# Mutating a minibinder against a Planctomycetaceae HEPN domain-containing protein

The target was a HEPN domain-containing protein from Planctomycetaceae.

Target sequence: MTDLDLLNAFESCQMSHQEWTHEAHLRVAYLYCKECELELAIDKMTSGLKALNAAHGVVDAPERGYHETITQAFMRLVAQNLRLSSVVSDSMLFIEQHPELKNRRVLLCYYTRDRIMSPEAKVTFLEPDLAPFTQTGLVHKDCTS

Starting binder: SERSRAFNFALSLYERLQNGGEFDSEEFRFAIRIAEVYAKKYGNEAFRILLERLRRIAEERER

Structure prediction before any mutation:
């Protein structure tokens, strides 16, 4: 699946449950962070994830559905890694350069388990308690949606 | 991939140690070396953070 096909499928809610993997999530995060300021990239990801969850019939609960802190944390990690490396032409190359992101538990480098697993973390973005995110404000060309 | 497996190994050891689990000294040394190589070679913040924590545990255990 090309980056264009992936974005089109995500934004039209045509990603099946089996197709919407953590890797697919990281690819979309990369594509938004590459083209947009972080705040806009987060808004696009948040809106898309909520729409996709609704299309899949996912009911929000303490252990499932949209998670504010996890979603924003991964967006910040992707933005941070974009700052640290050369911009690449496709999202698969980005993932190959940063394969530690494929482990969802990478967030335990930044958050204690108690903080990231808290009910508050699910509904509100909590800043990390173990280490800060760094250099998430990339110097890049302006993005127009 | 080798880098992904390296990160997973070091992270799993770190999590086990935080939960009071036991570890082999060779396993621990290997995790530190992996984190050092990848933090330095790739400038990777996650590996750097993990390395710092593993080193702190090592210092505490030698006291």
């Amino acid at each position: 699946m090309t980056d264009l096909d992936l974005l089109n499928a995500f934004e039209s809610c045509q990603m099946s449950h089996q197709e919407w993997t953590h890797e697919a999530h990281l690819r979309v995060a990369y594509l938004y962070c590459k083209e947009c300021e972080l705040e806009l990239a987060i808004d696009k990801m948040t809106s898309g994830l909520k729409a996709l969850n609704a299309a899949h019939g996912v009911v929000d609960a303490p252990e499932r559905g949209y998670h504010e802190t996890i979603t924003q944390a991964f967006m910040r990690l992707v933005a941070q890694n974009l700052r640290l490396s050369s911009v690449v032409s496709d999202s698969m190359l980005f993932i190959e350069q940063h394969p530690e992101l494929k482990n969802r538990r990478v967030l335990l480098c930044y958050y204690t388990r108690d903080r990231i697993m808290s009910p508050e973390a699910k509904v509100t973005f909590l800043e990390p308690d173990l280490a800060p995110f760094t250099q998430t404000g990339l110097v890049h060309k302006d993005c127009t949606s | 991939s080798e880098r992904s497996r390296a990160f997973n190994f070091a992270l799993s050891l770190y999590e086990r140690l935080q939960n009071g689990g036991e570890f082999d000294s060779e396993e621990f040394r290997f995790a530190i070396r992996i984190a050092e190589v990848y933090a330095k070679k790739y400038g990777n913040e996650a590996f750097r953070i993990l390395l710092e924590r593993l080193r702190r545990i090592a210092e505490e255990r030698e006291r």

All structures and outcomes here are predictions from a structural model, not verified by experiment.

## Candidate 1: L11Y

Leu11, in the binder's first helix, became tyrosine. It had no assignable contacts, because the starting design could not be placed reliably on the target. L11Y weakened predicted binding. The larger aromatic side chain did not settle the placement, so there were no contacts to explain the decline.

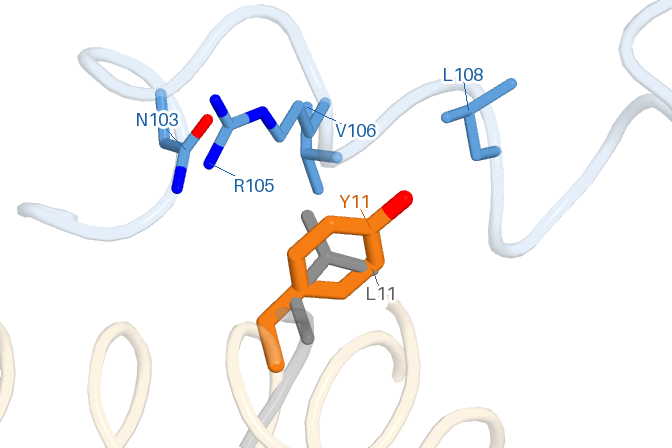
L11Y, with the old side chain in gray, the new one in orange, and target residues Asn103, Arg105, Val106 and Leu108 in blue. Throughout, dashed lines are the polar contacts of just the one model drawn; the description keeps to bonds found in a majority of the models.

## Candidate 2: S1Y

Tyrosine replaced the binder's N-terminal serine, which likewise had no known partner. Modelled binding after S1Y was reduced. The complex remained uncertain, and the starting design stayed the current lead.

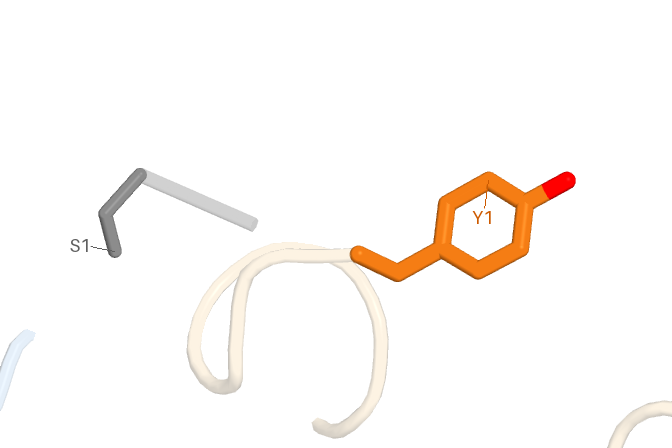
S1Y, with the old binder laid onto the new pose and no target residue near enough to draw.

## Candidate 3: F7H, L11M, E15D

Three helix 1 residues without established contacts changed together: Phe7 to the more polar histidine, Leu11 to flexible methionine, and Glu15 to the shorter aspartate. Against the current lead, this variant came out lower for predicted binding. No dependable binding mode emerged, and the effects could not be separated.

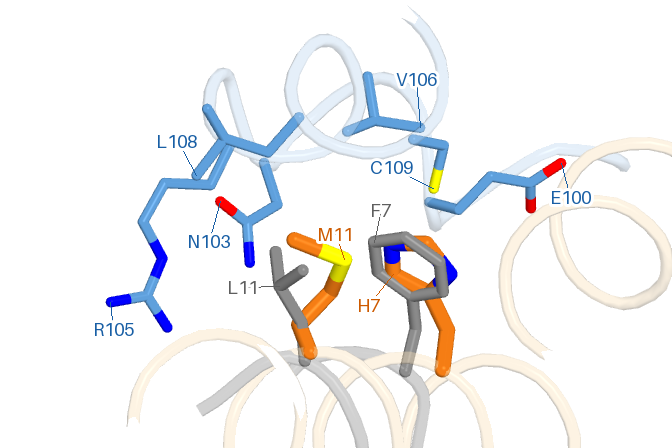
F7H and L11M beside target residues including Glu100, Asn103, Arg105 and Val106.

## Candidate 4: N8H

Asn8, another helix 1 residue with no defined partner, traded its amide for an imidazole ring. With N8H, the binder was expected to hold the target less strongly. Its position was still unresolved, leaving no structural explanation.

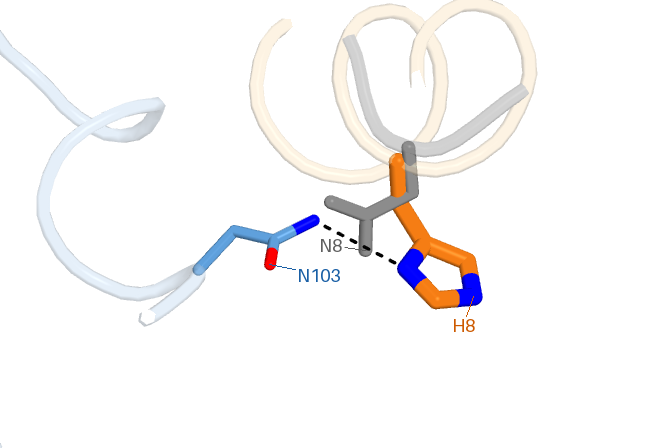
N8H near the target's Asn103.

## Candidate 5: E45K, I49L, R53V

These mutations in the binder's third helix reversed the charge at 45, moved a side-chain branch at 49 and removed the charge at 53. None of the old residues had reliable contacts. The calculation suggested poorer binding. Again no convincing complex formed, and the starting design was retained.

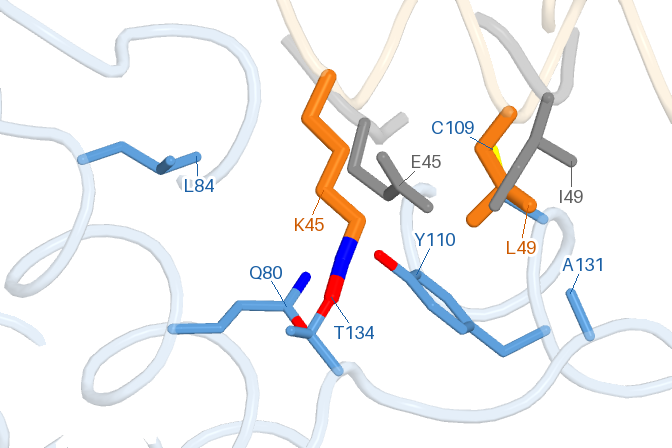
I49L and E45K with the target's Gln80, Leu84, Cys109, Tyr110, Ala131 and Thr134.

## Candidate 6: A46I

Ala46 in helix 3, also without an assigned partner, grew into isoleucine. The predicted result was a large gain, and this candidate became the current lead.

The binder now had a well-defined position, with helices 1 and 3 facing the target and Ile46 lying against the target's Glu100 and Val106. A branched hydrocarbon can cover both a valine and the aliphatic stem of a glutamate. It probably provided an anchor that alanine's methyl group was too small to supply.

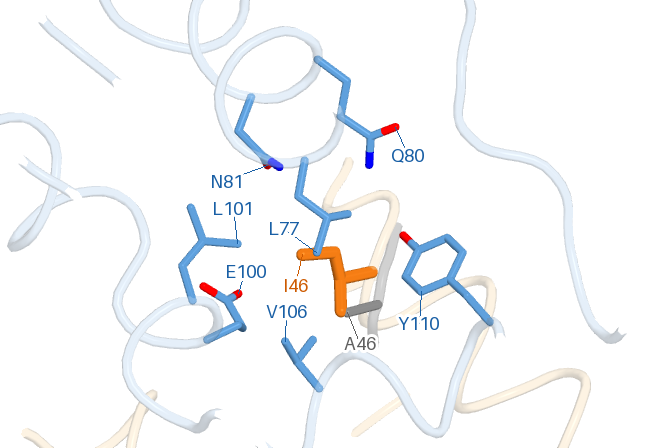
A46I among target residues including Leu77, Glu100, Leu101 and Val106.

## Candidate 7: L11E, I46V, R53H

In the current lead, Leu11 rested on the target's Arg105, Ile46 on Glu100 and Val106, and Arg53 on Leu130. Changing them to glutamate, valine and histidine greatly weakened predicted binding.

The defined placement disappeared. Shortening the apparent anchor may have contributed, as may putting a charge in place of Leu11, but no single mutation could be blamed.

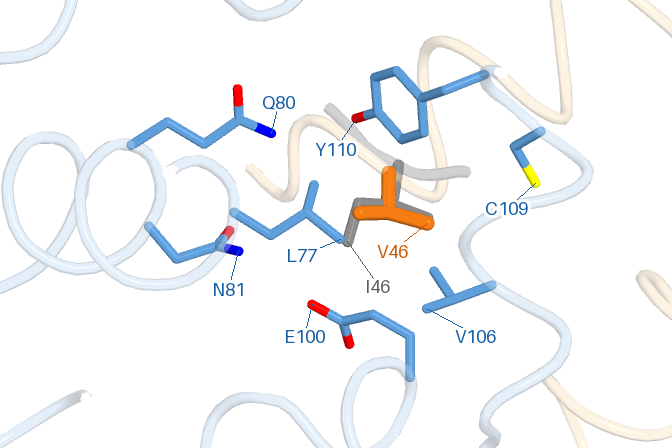
I46V with target residues including Leu77, Glu100, Val106 and Tyr110.

## Candidate 8: L11H

Here only Leu11, the binder residue against the target's Arg105, changed. Computed binding after L11H was sharply reduced, and the model could no longer place the binder with confidence. Arginine has a long nonpolar stem as well as a charged tip, and a flat, polar imidazole probably suited that surface less well than an aliphatic side chain.

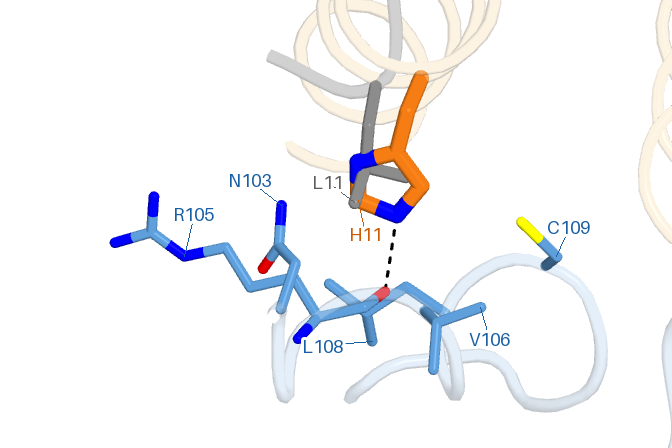
L11H facing the target's Asn103, Arg105, Val106, Leu108 and Cys109.

## Candidate 9: E15Q, I46M, I49A

The binder's Glu15 formed salt bridges with the target's Arg105 and Arg113 and touched Leu108. Ile46 covered Glu100 and Val106, while Ile49 met Cys109, Tyr110 and Ala131. Compared with the current lead, the variant with glutamine, methionine and alanine at these positions fell far behind in predicted binding.

No reliable complex remained. Losing a charge, a rigid branched shape and some hydrophobic bulk could each have been costly.

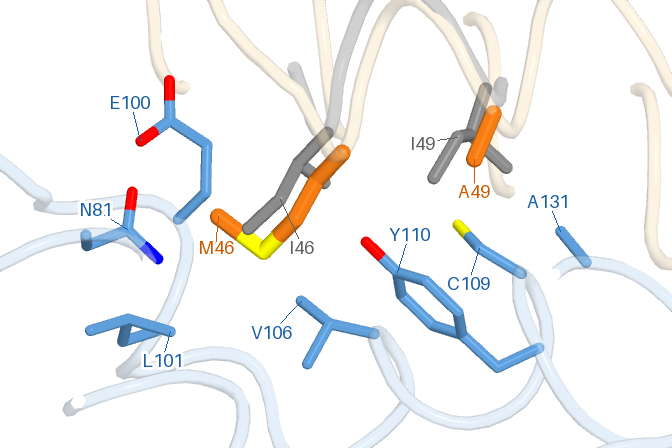
I46M and I49A near target residues including Glu100, Val106, Cys109 and Tyr110.

## Candidate 10: F7A, E15I, E45L

The binder's Phe7 lay across the target's Glu100, Asn103 and Val106, Glu15 paired with the two arginines, and Glu45 hydrogen-bonded to Thr134. With alanine, isoleucine and leucine in their places, the binder was expected to bind less strongly.

It shifted on the target. Ala7 only grazed Pro99 and Glu100, Ile15 leaned on Arg105 and Leu108, and Leu45 met Gln80 and Leu84. The binder's Arg3 also lost its salt bridge to Glu100. The new nonpolar contacts apparently did not repay the loss of the aromatic ring and the polar interactions.

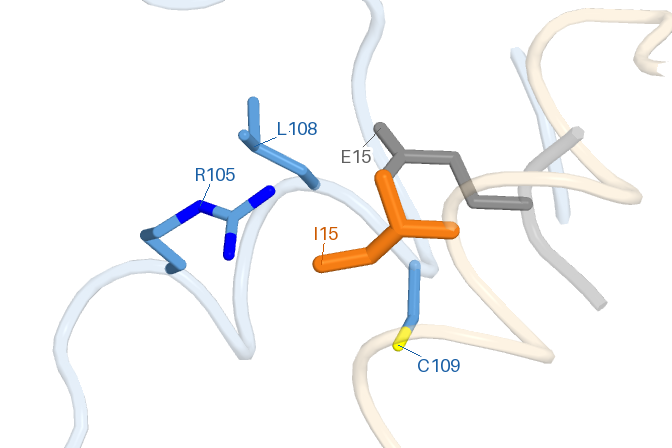
E15I beside the target's Arg105, Leu108 and Cys109, with the old binder laid onto the new pose.

## Candidate 11: L11F

Phenylalanine replaced the binder's Leu11, which sat against the target's Arg105. Modelling suggested poorer binding.

The ring reached more of the target, touching Asn103, Arg105, Val106 and Cys109. However, the binder's Asn8 lost its hydrogen bond to Asn103, Phe7 left Val106, and Glu15 left Leu108. The extra bulk seemed to disturb its neighbors, and new contacts from the binder's Ser4 and Tyr14 did not compensate.

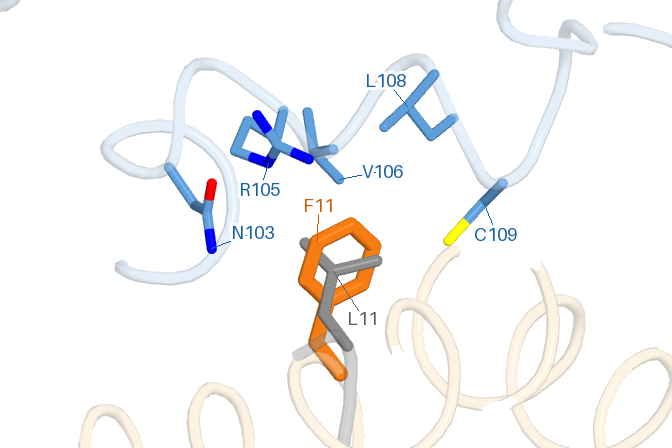
L11F with the target's Asn103, Arg105, Val106, Leu108 and Cys109.

## Candidate 12: R3F

Near the start of helix 1, Arg3 hydrogen-bonded to the backbone of the target's Gln97, lay against Pro99 and formed a salt bridge with Glu100. The prediction for R3F was a loss.

Phe3 still touched Pro99 and Glu100 but could make neither polar interaction, which probably mattered beside an acidic residue. Farther away, the binder's Phe47 also lost contact with Glu100, and Glu45 lost its hydrogen bond to Thr134.

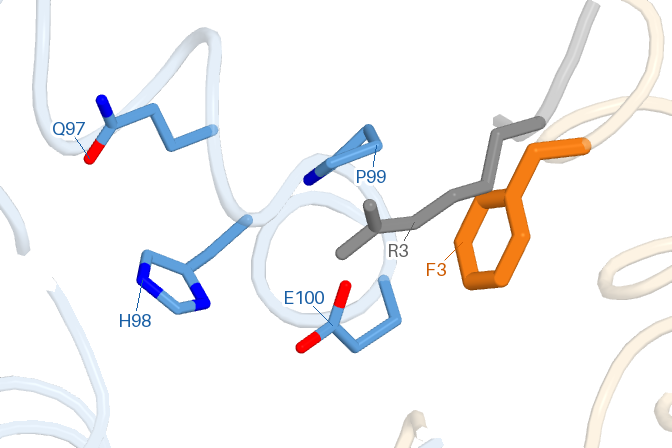
R3F beside the target's Gln97, His98, Pro99 and Glu100.

## Candidate 13: I49F

The binder's Ile49 fitted against the target's Cys109, Tyr110 and Ala131. Replacing it with phenylalanine weakened predicted binding severely. Phe49 kept Tyr110 and Ala131 but lost Cys109. That small change hardly explained so large a drop, though a rigid ring may have been too bulky here.

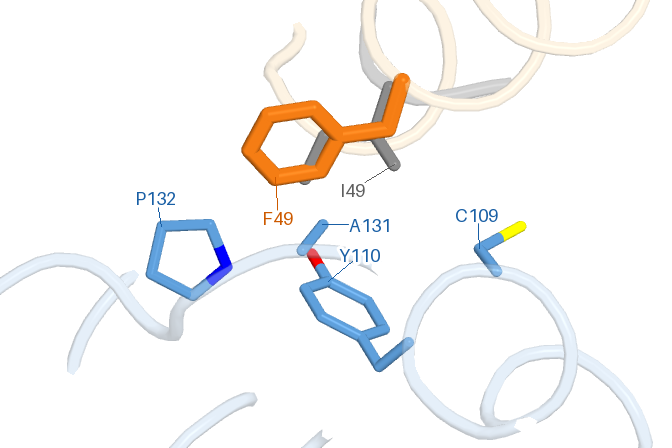
I49F against the target's Cys109, Tyr110, Ala131 and Pro132.

## Candidate 14: S4D

Ser4 in helix 1 only brushed the target's Pro99. Modelled binding after S4D was much reduced.

Asp4 made fuller contact with Pro99, and the binder's Tyr14 gained a hydrogen bond to the Leu108 backbone, while Phe7 lost Asn103. These changes did not account for the size of the loss. A carboxylate may have been unwelcome so near the target's Glu100.

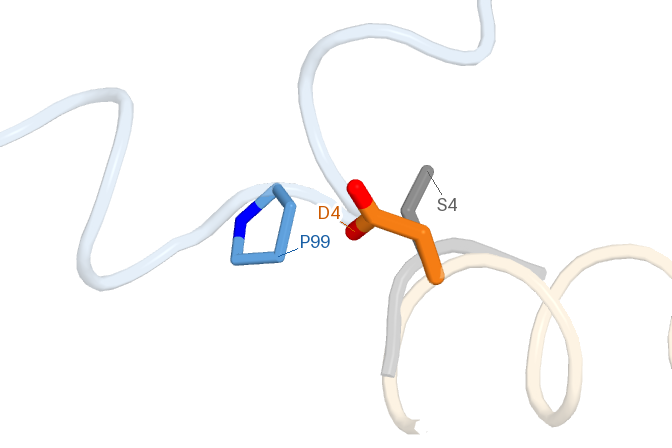
S4D next to the target's Pro99.

## Candidate 15: L11I

The binder's Leu11, still resting on the target's Arg105, became its isomer isoleucine. This variant stood far above the current lead in predicted binding and replaced it, carrying A46I and L11I forward.

Ile11 touched the same arginine. The binder's Tyr14 gained contact with Leu108, and Glu45 lost its hydrogen bond to Thr134, so the contacts alone did not explain the gain. Given the results with histidine and phenylalanine, the site seemed to prefer a compact aliphatic group, perhaps fitting best with the branch near the backbone.

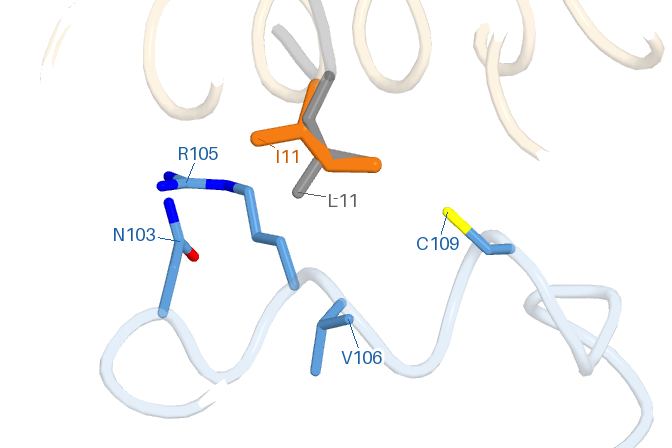
L11I with the target's Asn103, Arg105, Val106 and Cys109.

## Candidate 16: F47L

Phe47 in helix 3 lay against the target's Glu100. With leucine there, the binder was predicted to bind far less strongly, and its placement became uncertain. That was a heavy cost for such a limited contact. The ring may also have supported the binder's own helix packing, although the interface contacts could not show this.

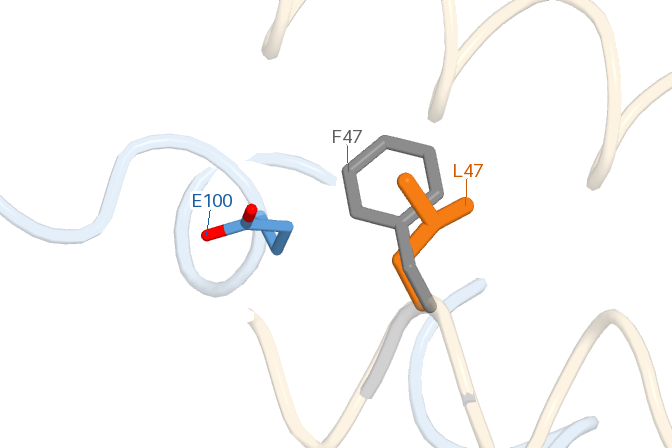
F47L near the target's Glu100.

## Candidate 17: R3Q, S4Q, I49V

The binder's Arg3 engaged the target's Gln97 backbone, Pro99 and Glu100. Ser4 now rested on Pro99, and Ile49 met Cys109, Tyr110 and Ala131. Modelling two glutamines and a valine in their places suggested better binding, and all three mutations joined the current lead.

Both glutamines lay on Pro99, and Gln3 hydrogen-bonded to Glu100 in place of the salt bridge. Val49 touched only Tyr110, while the binder's Glu45 gained Gln80 and Leu84 and recovered its hydrogen bond to Thr134. Phe47 no longer touched Glu100. A smaller residue at 49 may have let helix 3 seat differently, but none of these mutations was tested alone.

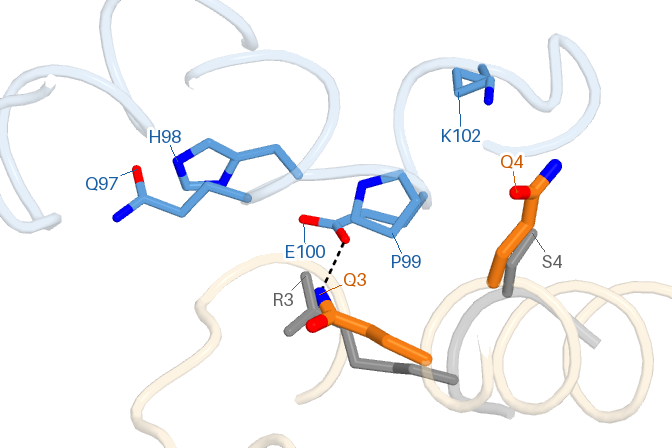
R3Q and S4Q beside the target's Gln97, His98, Pro99, Glu100 and Lys102.

## Candidate 18: Q4S, R48Y, R53K

The binder's Gln4, on the target's Pro99, reverted to serine. Arg48, which just skimmed Thr134, became tyrosine, and Arg53, against Cys109 and Leu130, became lysine. The computed outcome was a large loss.

The binder no longer docked convincingly. Lysine preserved the charge at 53, so arginine's shape may have mattered, but either other mutation could have been responsible.

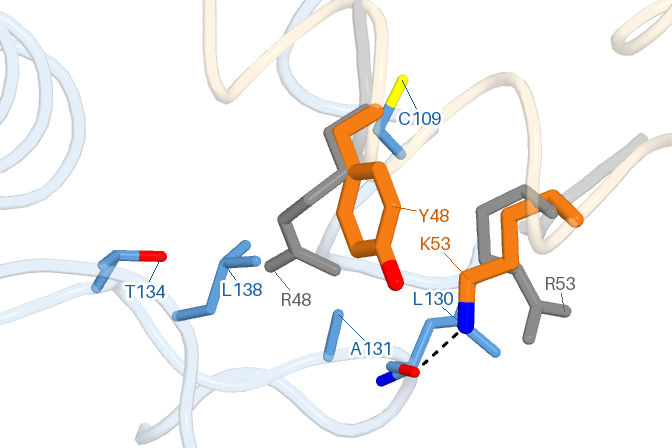
R53K and R48Y with the target's Cys109, Leu130, Ala131, Thr134 and Leu138.

## Candidate 19: Q3E, R48Y, L50F

The binder's Gln3 touched the target's Pro99 and hydrogen-bonded to Glu100, Arg48 was at the edge of Thr134, and Leu50 sat on Cys109. Substituting glutamate, tyrosine and phenylalanine greatly weakened predicted binding.

Neither Glu3 nor Tyr48 held a consistent contact, while Phe50 stayed on Cys109. The binder's Phe7 lost Val106, and Glu45 lost Leu84 and its hydrogen bond to Thr134. Repulsion between Glu3 and Glu100 was plausible, though R48Y, shared with the previous candidate, was also suspect.

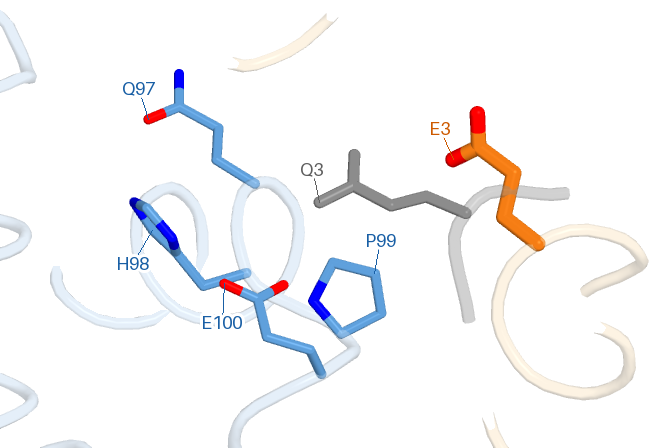
Q3E near the target's Gln97, His98, Pro99 and Glu100.

## The final design

Candidate 17 was the best overall, combining R3Q, S4Q, L11I, A46I and I49V. It had a confidently modelled interface and far better predicted binding than the starting design.

Final binder: SEQQRAFNFAISLYERLQNGGEFDSEEFRFAIRIAEVYAKKYGNEIFRVLLERLRRIAEERER

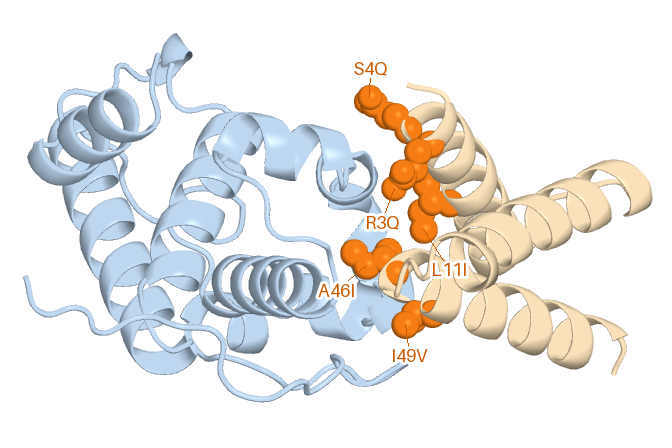
The final complex, with the target in pale blue, the binder in pale orange, and side chains differing from the start as orange spheres.

## What this target wants from a binder

The predictions favored isoleucine at binder positions 46 and 11, each supported by a single mutation. Ile46 ended up against the target's Leu77, Glu100, Leu101 and Val106, and Ile11 against Arg105. Phenylalanine was preferred to leucine at 47, perhaps for the binder's own fold.

Along helix 1, the favored design placed glutamines at 3 and 4 over the target's Pro99, and Phe7 across Glu100, Asn103 and Val106. Gln3 and the loop residue Asn44 hydrogen-bonded to Glu100, and Asn8 to Asn103. The target's Arg105 received a hydrogen bond from Ser12 and a salt bridge from Glu15, while Tyr14 covered Leu108. Along helix 3, Glu45 hydrogen-bonded to Thr134, Val49 met Tyr110, Leu50 met Cys109, and Arg53 reached Cys109 and Leu130. Most of these were not tested individually in a well-defined complex.

The predictions argued against aromatic rings at 3, 11 and 49, against acid at 4 and possibly 3, and more tentatively against tyrosine at 48. They favored modest aliphatic side chains with polar partners around them, since touching more of the target was not enough to improve a design.